Interviewer: The target is dynein light chain: MASAMPPAENMPEKKEKLEPQIKSVDMSEDMQAEAIEVAQEAMEKNTIEKDIAQHIKREFDQRKGATWHCIVGRNFGSFVTHETKHFIYFYLGHVAILLFKTQ

The starting nanobody, numbered sequentially like the target: QVQLVESGGGLVQPGGSLRLSCAASGSTSAIGRMGWYRQAPGEQRESVASMGSSGLERYADSVKGRFTISRDNAKNTVALQMNSLKPEDTAVYYCHAKRLRNSKLYDYWGQGTQVTVSS

Predicted starting complex, target first:
Amino acid sequence: MASAMPPAENMPEKKEKLEPQIKSVDMSEDMQAEAIEVAQEAMEKNTIEKDIAQHIKREFDQRKGATWHCIVGRNFGSFVTHETKHFIYFYLGHVAILLFKTQ
Amino acid sequence: QVQLVESGGGLVQPGGSLRLSCAASGSTSAIGRMGWYRQAPGEQRESVASMGSSGLERYADSVKGRFTISRDNAKNTVALQMNSLKPEDTAVYYCHAKRLRNSKLYDYWGQGTQVTVSS
């Protein structure tokens, strides 16, 4: 018998994963959650920012249809035109991730 | 609130199969990755398999090729087909889901279902 049941928790989980910090968004919450999830996986599998961006872009193209763009780096400015409801800009730790779709 | 309810655990012989199922109730929006963790007596809880809402699968090395995760996003259910079961797979299996709320990720856990593999 399990000696410790996981508690039913509604509190933020801080110590197991990099927390997202969403800075700007035009995207459904379902898709935001997916973007964060794919980005966390990309950062687990890759260390080079270009490879992280490639992983995220390719996953979204495959799952959501073309054409997605992804930029991964540290402190950068950006100004882009994107398809409505298909834009997110967030941090995972110290890494900034810009993900958006164009027609 | 998300409530997770597992089913499908039981006693099975080595080499046998079981199918676990988990249903999420409550809020259906922004549930991301769902999956399964397990914990054997005296051991730390470990990830077994999970699937993102877009279908991206993860498996622990110890279960690859034997376990298959599947997910129905419309019903917010996740299932784990466990084949070629070994005594080492004996554990309490917990359904797990991550949900985004107010720009933060939250973890939700089921109560667990016992899987026992014994000759």
């Amino acid at each position: 018998m399990a000696s410790a049941m996981p508690p039913a928790e509604n509190m933020p989980e801080k110590k197991e994963k990099l927390e997202p910090q969403i800075k700007s968004v035009d995207m459904s919450e379902d898709m935001q959650a997916e973007a964060i999830e794919v980005a966390q996986e990309a950062m687990e599998k890759n260390t080079i920012e270009k490879d992280i961006a490639q992983h995220i872009k390719r996953e979204f193209d495959q799952r959501k249809g073309a054409t997605w763009h992804c930029i991964v780096g540290r402190n950068f400015g950006s100004f882009v035109t994107h398809e409505t409801k298909h834009f997110i800009y967030f941090y995972l730790g110290h890494v900034a991730i810009l993900l958006f779709k164009t027609q | 609130q998300v409530q997770l309810v597992e089913s499908g655990g039981g006693l099975v012989q080595p080499g046998g199969s079981l199918r676990l199922s988990c249903a999420a109730s409550g809020s259906t929006s922004a549930i991301g990755r769902m999956g399964w963790y397990r914990q054997a007596p005296g051991e730390q809880r470990e990830s077994v398999a999970s699937m993102g809402s877009s279908g991206l699968e993860r498996y622990a090395d110890s279960v690859k090729g034997r376990f298959t995760i599947s997910r129905d996003n419309a019903k917010n259910t996740v299932a784990l087909q466990m084949n070629s079961l070994k005594p080492e797979d004996t554990a309490v299996y917990y359904c797990h889901a991550k949900r985004l709320r107010n720009s933060k990720l939250y973890d939700y856990w089921g109560q667990g279902t016992q899987v026992t593999v014994s000759s």

Designer: Every structure and every effect on binding here is predicted by a model, not measured.

Interviewer: What does Gly32Leu + Lys98Glu do? In the nanobody's CDR1, Gly32 only grazes target Glu37, while Lys98 in CDR3 forms a salt bridge with target Glu13.

Designer: Predicted affinity rises sharply, making this variant the incumbent. The pose shifts, Leu32 lies against the target's helical Ala33, Ile36 and Glu37, and Glu98 pairs with target Lys17. Binder Ser54 gains hydrogen bonds to Glu37, though binder Arg33 loses its bridge to target Glu41. Filling an empty spot and finding a new charge partner could both help, so neither mutation gets sole credit.

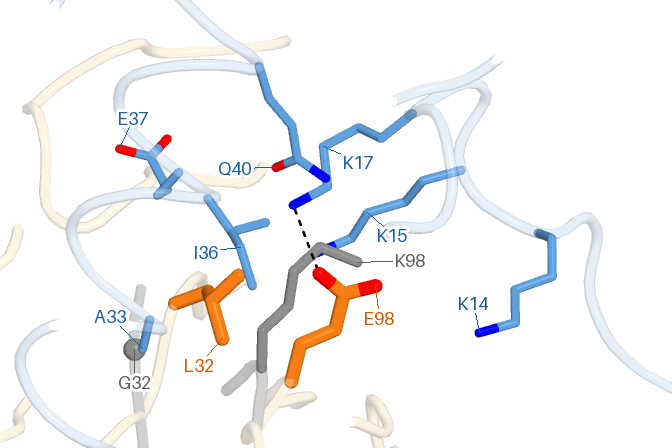
Gly32Leu + Lys98Glu near target Lys17, Ala33, Ile36 and Glu37, with old side chains gray, new ones orange and target residues blue. Each close-up shows one of several predicted models, with close polar atoms joined by dashes; a bond that most other predictions lack is treated as absent in the text.

Interviewer: And Ser103Lys? This CDR3 serine touches Ile22 on a target strand.

Designer: Predicted binding is improved, and the mutation is kept. Lys103 touches the same Ile22, so the contacts don't explain the gain. Its longer chain may cover the isoleucine better, or its charge may suit this acidic target.

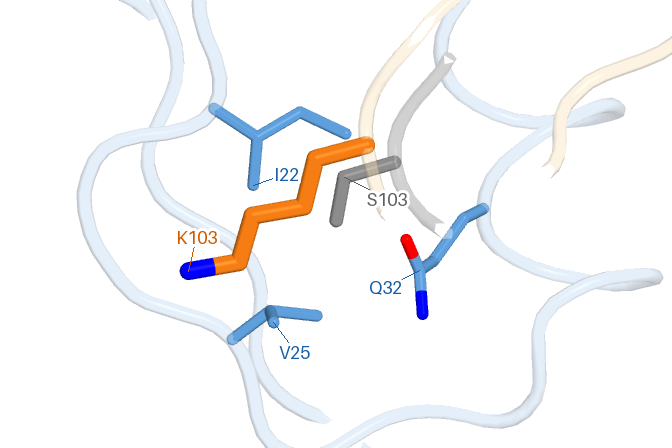
Ser103Lys with target Ile22, Val25 and Gln32.

Interviewer: In CDR2, Leu56 rests against target Glu41. What about Leu56Asn?

Designer: Predicted binding is essentially unchanged, so the incumbent stays. Asn56 still meets Glu41, although the pose moves and binder Ser54 loses its backbone hydrogen bond to target Glu37. This contact apparently doesn't require a hydrophobic side chain.

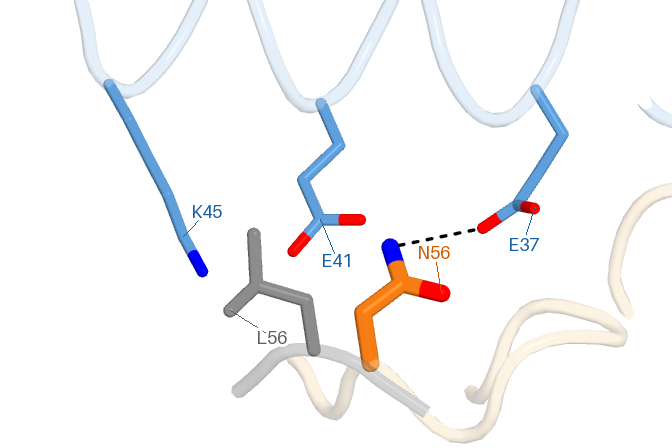
Leu56Asn with target Glu37, Glu41 and Lys45.

Interviewer: How does Ser29Met + Asp107Gly fare? Ser29 in CDR1 brushes target Asp30, and Asp107 in CDR3 has no steady partner.

Designer: The predicted effect is negative, and both are dropped. Met29 settles against Asp30, while Gly107 just skims target Met5. In the shifted pose, binder Ser54 loses its hydrogen bonds to target Glu37, though other polar contacts form. That trade may be poor, or glycine may loosen CDR3; the causes can't be separated.

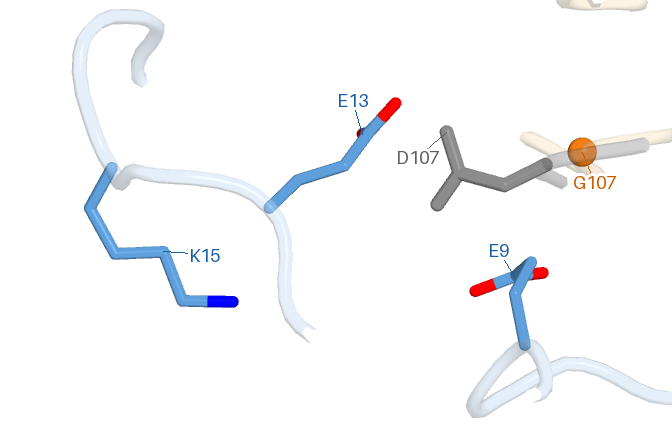
Asp107Gly with target Glu9, Glu13 and Lys15.

Interviewer: Take Leu32Tyr + Ser54Val. Leu32 covers target Ala33, Ile36 and Glu37, and Ser54 in CDR2 hydrogen-bonds to Glu37 through backbone and side chain.

Designer: Predicted affinity holds about level, and the incumbent stands. Tyr32 keeps leucine's partners and adds a hydrogen bond to target Gln40. Val54 gives up serine's bonds but nestles among target Glu34, Glu37, Val38 and Arg63, bonding to Arg63 through its backbone. As the pose shifts, binder Leu56 gains a backbone bond to Glu37 and binder Leu100 leaves Ile36. Gains and losses may cancel.

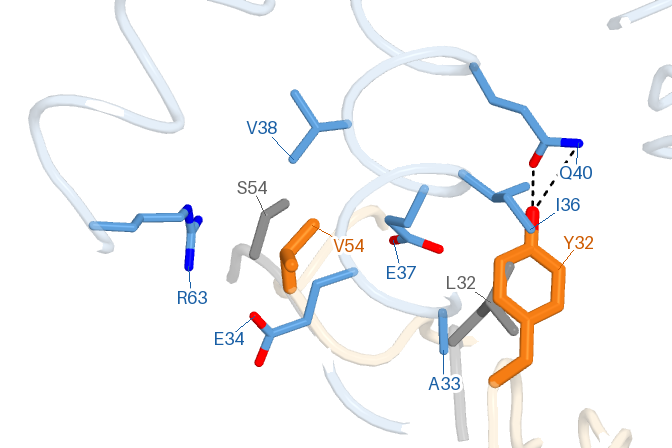
Leu32Tyr + Ser54Val with target Ala33, Ile36, Glu37, Val38, Gln40 and Arg63.

Interviewer: Arg58 in CDR2 bridges to target Glu44 but sits near the like charge of target Lys17. What comes of Arg58Asp?

Designer: Predicted affinity falls, so arginine stays. The pose changes, and Asp58 pairs with target Lys15 instead. A bridge to that probably mobile N-terminal stretch may be worth less than one to the helix.

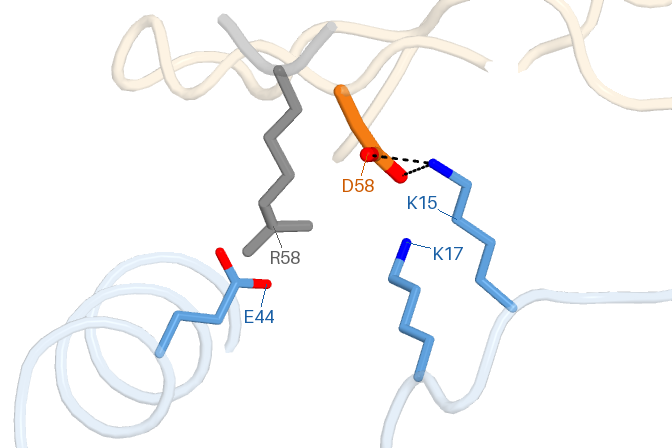
Arg58Asp with target Lys15, Lys17 and Glu44.

Interviewer: What about Leu32Phe alone, replacing the leucine against target Ala33, Ile36 and Glu37?

Designer: It is far inferior by the score, and leucine remains. Phe32 keeps those partners and reaches target Gln40, but the pose shifts and binder Leu100 loses Ile36. The ring may crowd its neighbor. Yet the tyrosine variant loses that contact too without a net penalty, perhaps compensated by its hydroxyl's bond or by Val54.

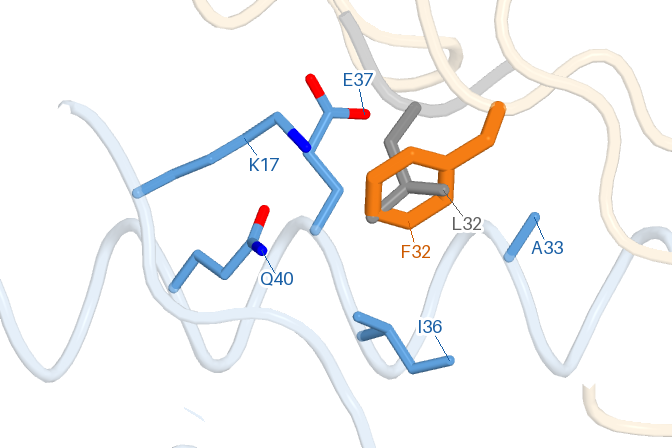
Leu32Phe with target Lys17, Ala33, Ile36, Glu37 and Gln40.

Interviewer: And Ser54Asn, at the serine that hydrogen-bonds to target Glu37?

Designer: Predicted binding is reduced, and serine is retained. Asn54 lies against target Arg63 and bonds to it through the backbone, but the bonds to Glu37 disappear. That loss is a plausible cause, since here, unlike in the valine variant, no neighbor supplies a replacement.

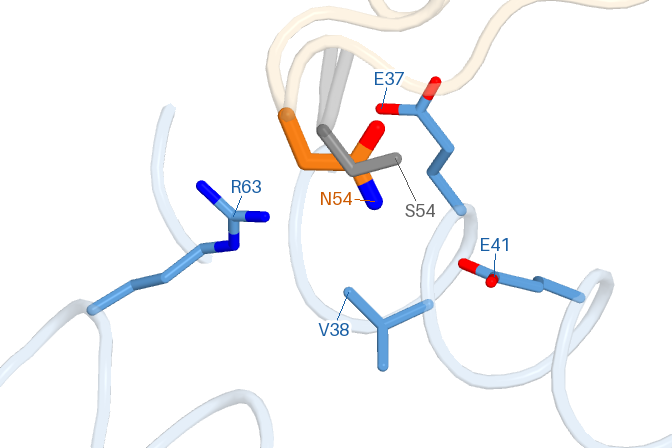
Ser54Asn with target Glu37, Val38, Glu41 and Arg63.

Interviewer: Leu105 in CDR3 leans on Pro20 in a target loop. What happens with Leu105His?

Designer: The predicted effect is strongly negative, and the incumbent holds. The complex can't be placed with confidence, so there are no new contacts to interpret. Proline's ring offers a nonpolar surface, which leucine presumably suits better than the more polar histidine.

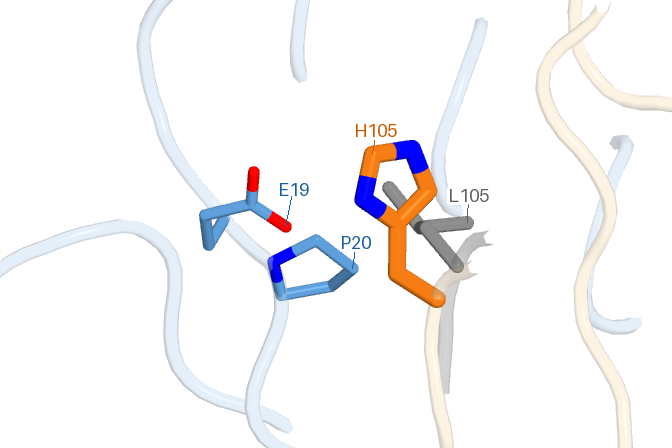
Leu105His with target Glu19 and Pro20.

Interviewer: Consider Ser29Ile + Leu100Ile. Ser29 has only a glancing contact with target Asp30, while Leu100 in CDR3 sits among target Ile22, Gln32, Ala33 and Ile36.

Designer: Predicted affinity falls steeply, and neither is kept. Ile29 finds no steady partner, and Ile100 no longer reaches Ile36. In the altered pose, binder Ala30 loses target Glu29 and Asp30, and binder Leu32 loses Ala33, despite new contacts elsewhere. Isoleucine branches closer to the backbone than leucine and may fit poorly, but either mutation could be dislodging CDR1.

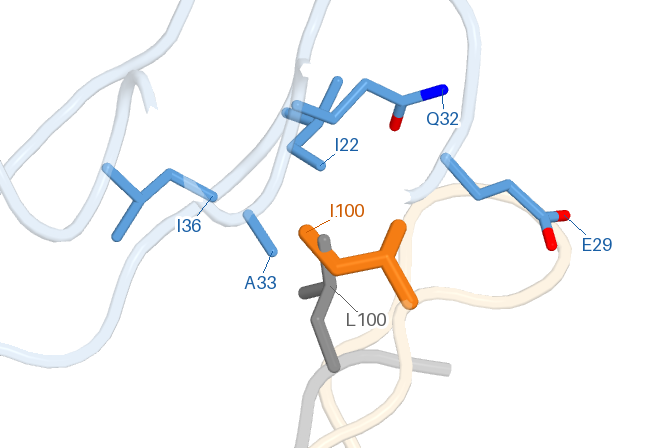
Leu100Ile with target Ile22, Glu29, Gln32, Ala33 and Ile36.

Interviewer: Ser53 in CDR2 makes only faint contact with target Glu34, Glu37 and Arg63. How about Ser53Val?

Designer: This variant is superior by the score and becomes the incumbent. Val53 fits against Glu34 and Glu37. Glutamate has a nonpolar stem beneath its charged tip, and valine probably covers those stems better than serine. Elsewhere, binder Trp109 gains target Met11, and binder Arg33 is no longer close to the like charge of target Lys17.

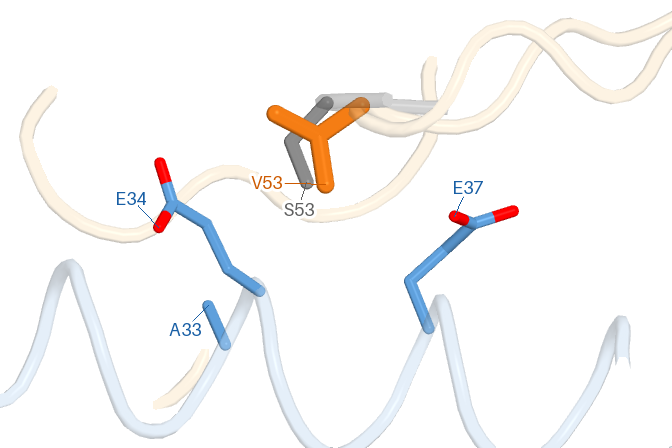
Ser53Val with target Ala33, Glu34 and Glu37.

Interviewer: Next door, Gly52 hardly reaches target Glu37. What does Gly52Lys do?

Designer: Predicted affinity falls, so glycine stays. Lys52 contacts Glu37 and bridges to target Glu41, but the pose moves. Binder Arg33 loses its bridge to Glu37, and binder Ser54 loses its backbone bonds to Glu37 and target Arg63. The long side chain seems to displace a better network than it builds.

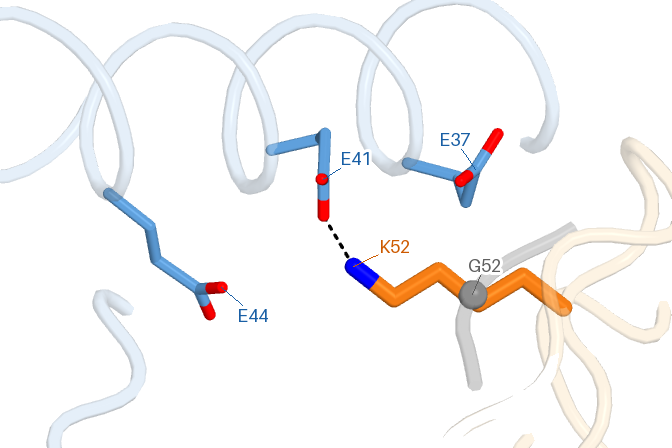
Gly52Lys with target Glu37, Glu41 and Glu44.

Interviewer: And Ser54Ala? The serine now bonds to target Glu37 and Arg63 through its backbone, and to Glu37 through its hydroxyl.

Designer: Predicted binding is about the same, leaving the incumbent in place. Ala54 keeps the backbone bonds, and binder Val53 and Leu56 add their own to Glu37. The hydroxyl therefore looks dispensable when the loop's backbone can engage that glutamate.

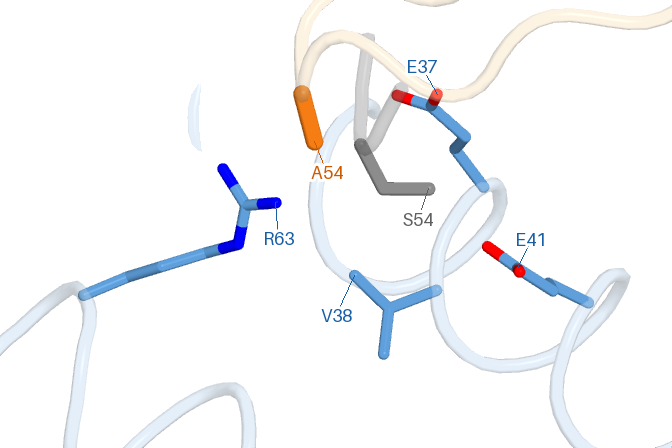
Ser54Ala with target Glu37, Val38, Glu41 and Arg63.

Interviewer: What about Lys103Asn, where the lysine lies against target Ile22?

Designer: The predicted effect is negative, and lysine is retained. Asn103 still touches Ile22, so the contacts offer no explanation. Like serine, though, asparagine is short and neutral, which suggests that length or charge matters.

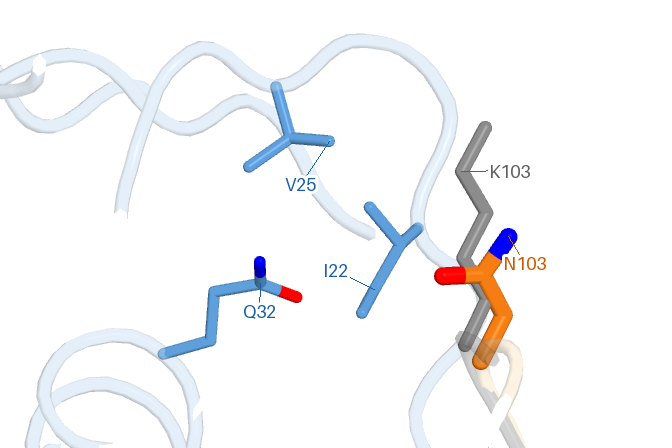
Lys103Asn with target Ile22, Val25 and Gln32.

Interviewer: And Lys103Arg, at that same contact with target Ile22?

Designer: Predicted affinity is effectively unchanged, so lysine stays. Arg103 keeps the contact and adds a hydrogen bond to Ile22's backbone, without evident benefit. Either long, positive side chain seems to serve, though length and charge remain entangled.

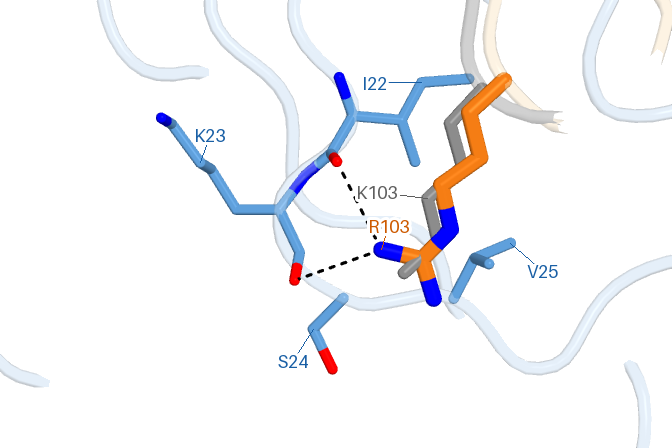
Lys103Arg with target Ile22, Lys23, Ser24 and Val25.

Interviewer: What does Arg33Tyr + Lys103Asn give? Arg33 in CDR1 forms a salt bridge with target Glu37, and Lys103 touches target Ile22.

Designer: Predicted binding is greatly reduced, and the pair is discarded. Tyr33 contacts target Lys17 and hydrogen-bonds to target Gln40, but the salt bridge is gone. Asn103 keeps Ile22. Since Lys103Asn alone costs less, replacing Arg33 probably adds to the penalty by removing a charge partner for Glu37.

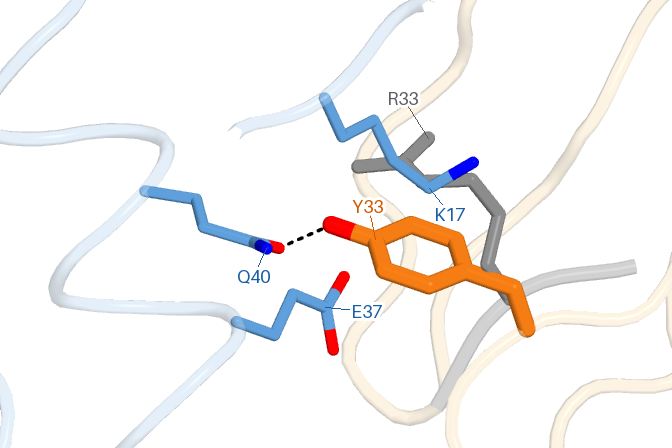
Arg33Tyr with target Lys17, Glu37 and Gln40.

Interviewer: Which design is best overall?

Designer: The one carrying Gly32Leu + Ser53Val + Lys98Glu + Ser103Lys. Its predicted binding is far better than the starting nanobody's, and its interface is modelled with confidence.

Its sequence is: QVQLVESGGGLVQPGGSLRLSCAASGSTSAILRMGWYRQAPGEQRESVASMGVSGLERYADSVKGRFTISRDNAKNTVALQMNSLKPEDTAVYYCHAERLRNKKLYDYWGQGTQVTVSS

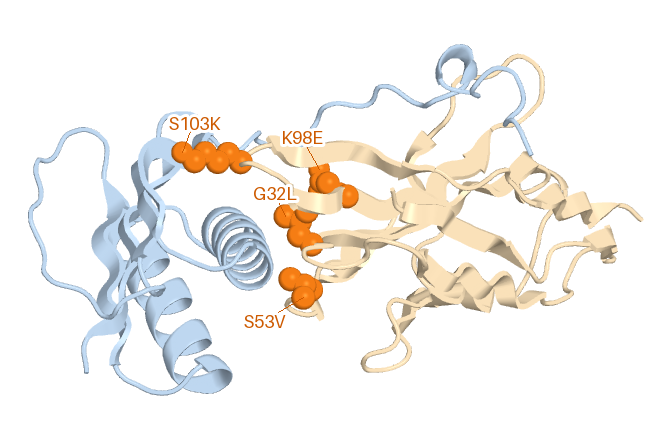
The final complex, with the target pale blue, the binder pale orange and side chains that differ from the start as orange spheres.

Interviewer: What does this target want from a binder?

Designer: The predictions favor aliphatic side chains against its acidic helix: binder Leu32 and Leu100 over target Ala33 and Ile36, and binder Val53 along target Glu34 and Glu37. Glu37 is the polar hub, meeting the charge of binder Arg33 and the backbone of CDR2, where glycine suits position 52 and serine or alanine suits 54.

Beyond the helix, they favor a long, positive residue at binder position 103 against target Ile22, and leucine at 105 against target Pro20. Binder Glu98 pairs with target Lys17, although its contribution is never isolated. Position 56 accepts leucine or asparagine.

They disfavor phenylalanine at binder position 32, lysine at 52, asparagine at 54 or 103, aspartate at 58, histidine at 105 and probably the loss of Arg33. An added contact tends not to pay when it pulls neighboring residues off the helix.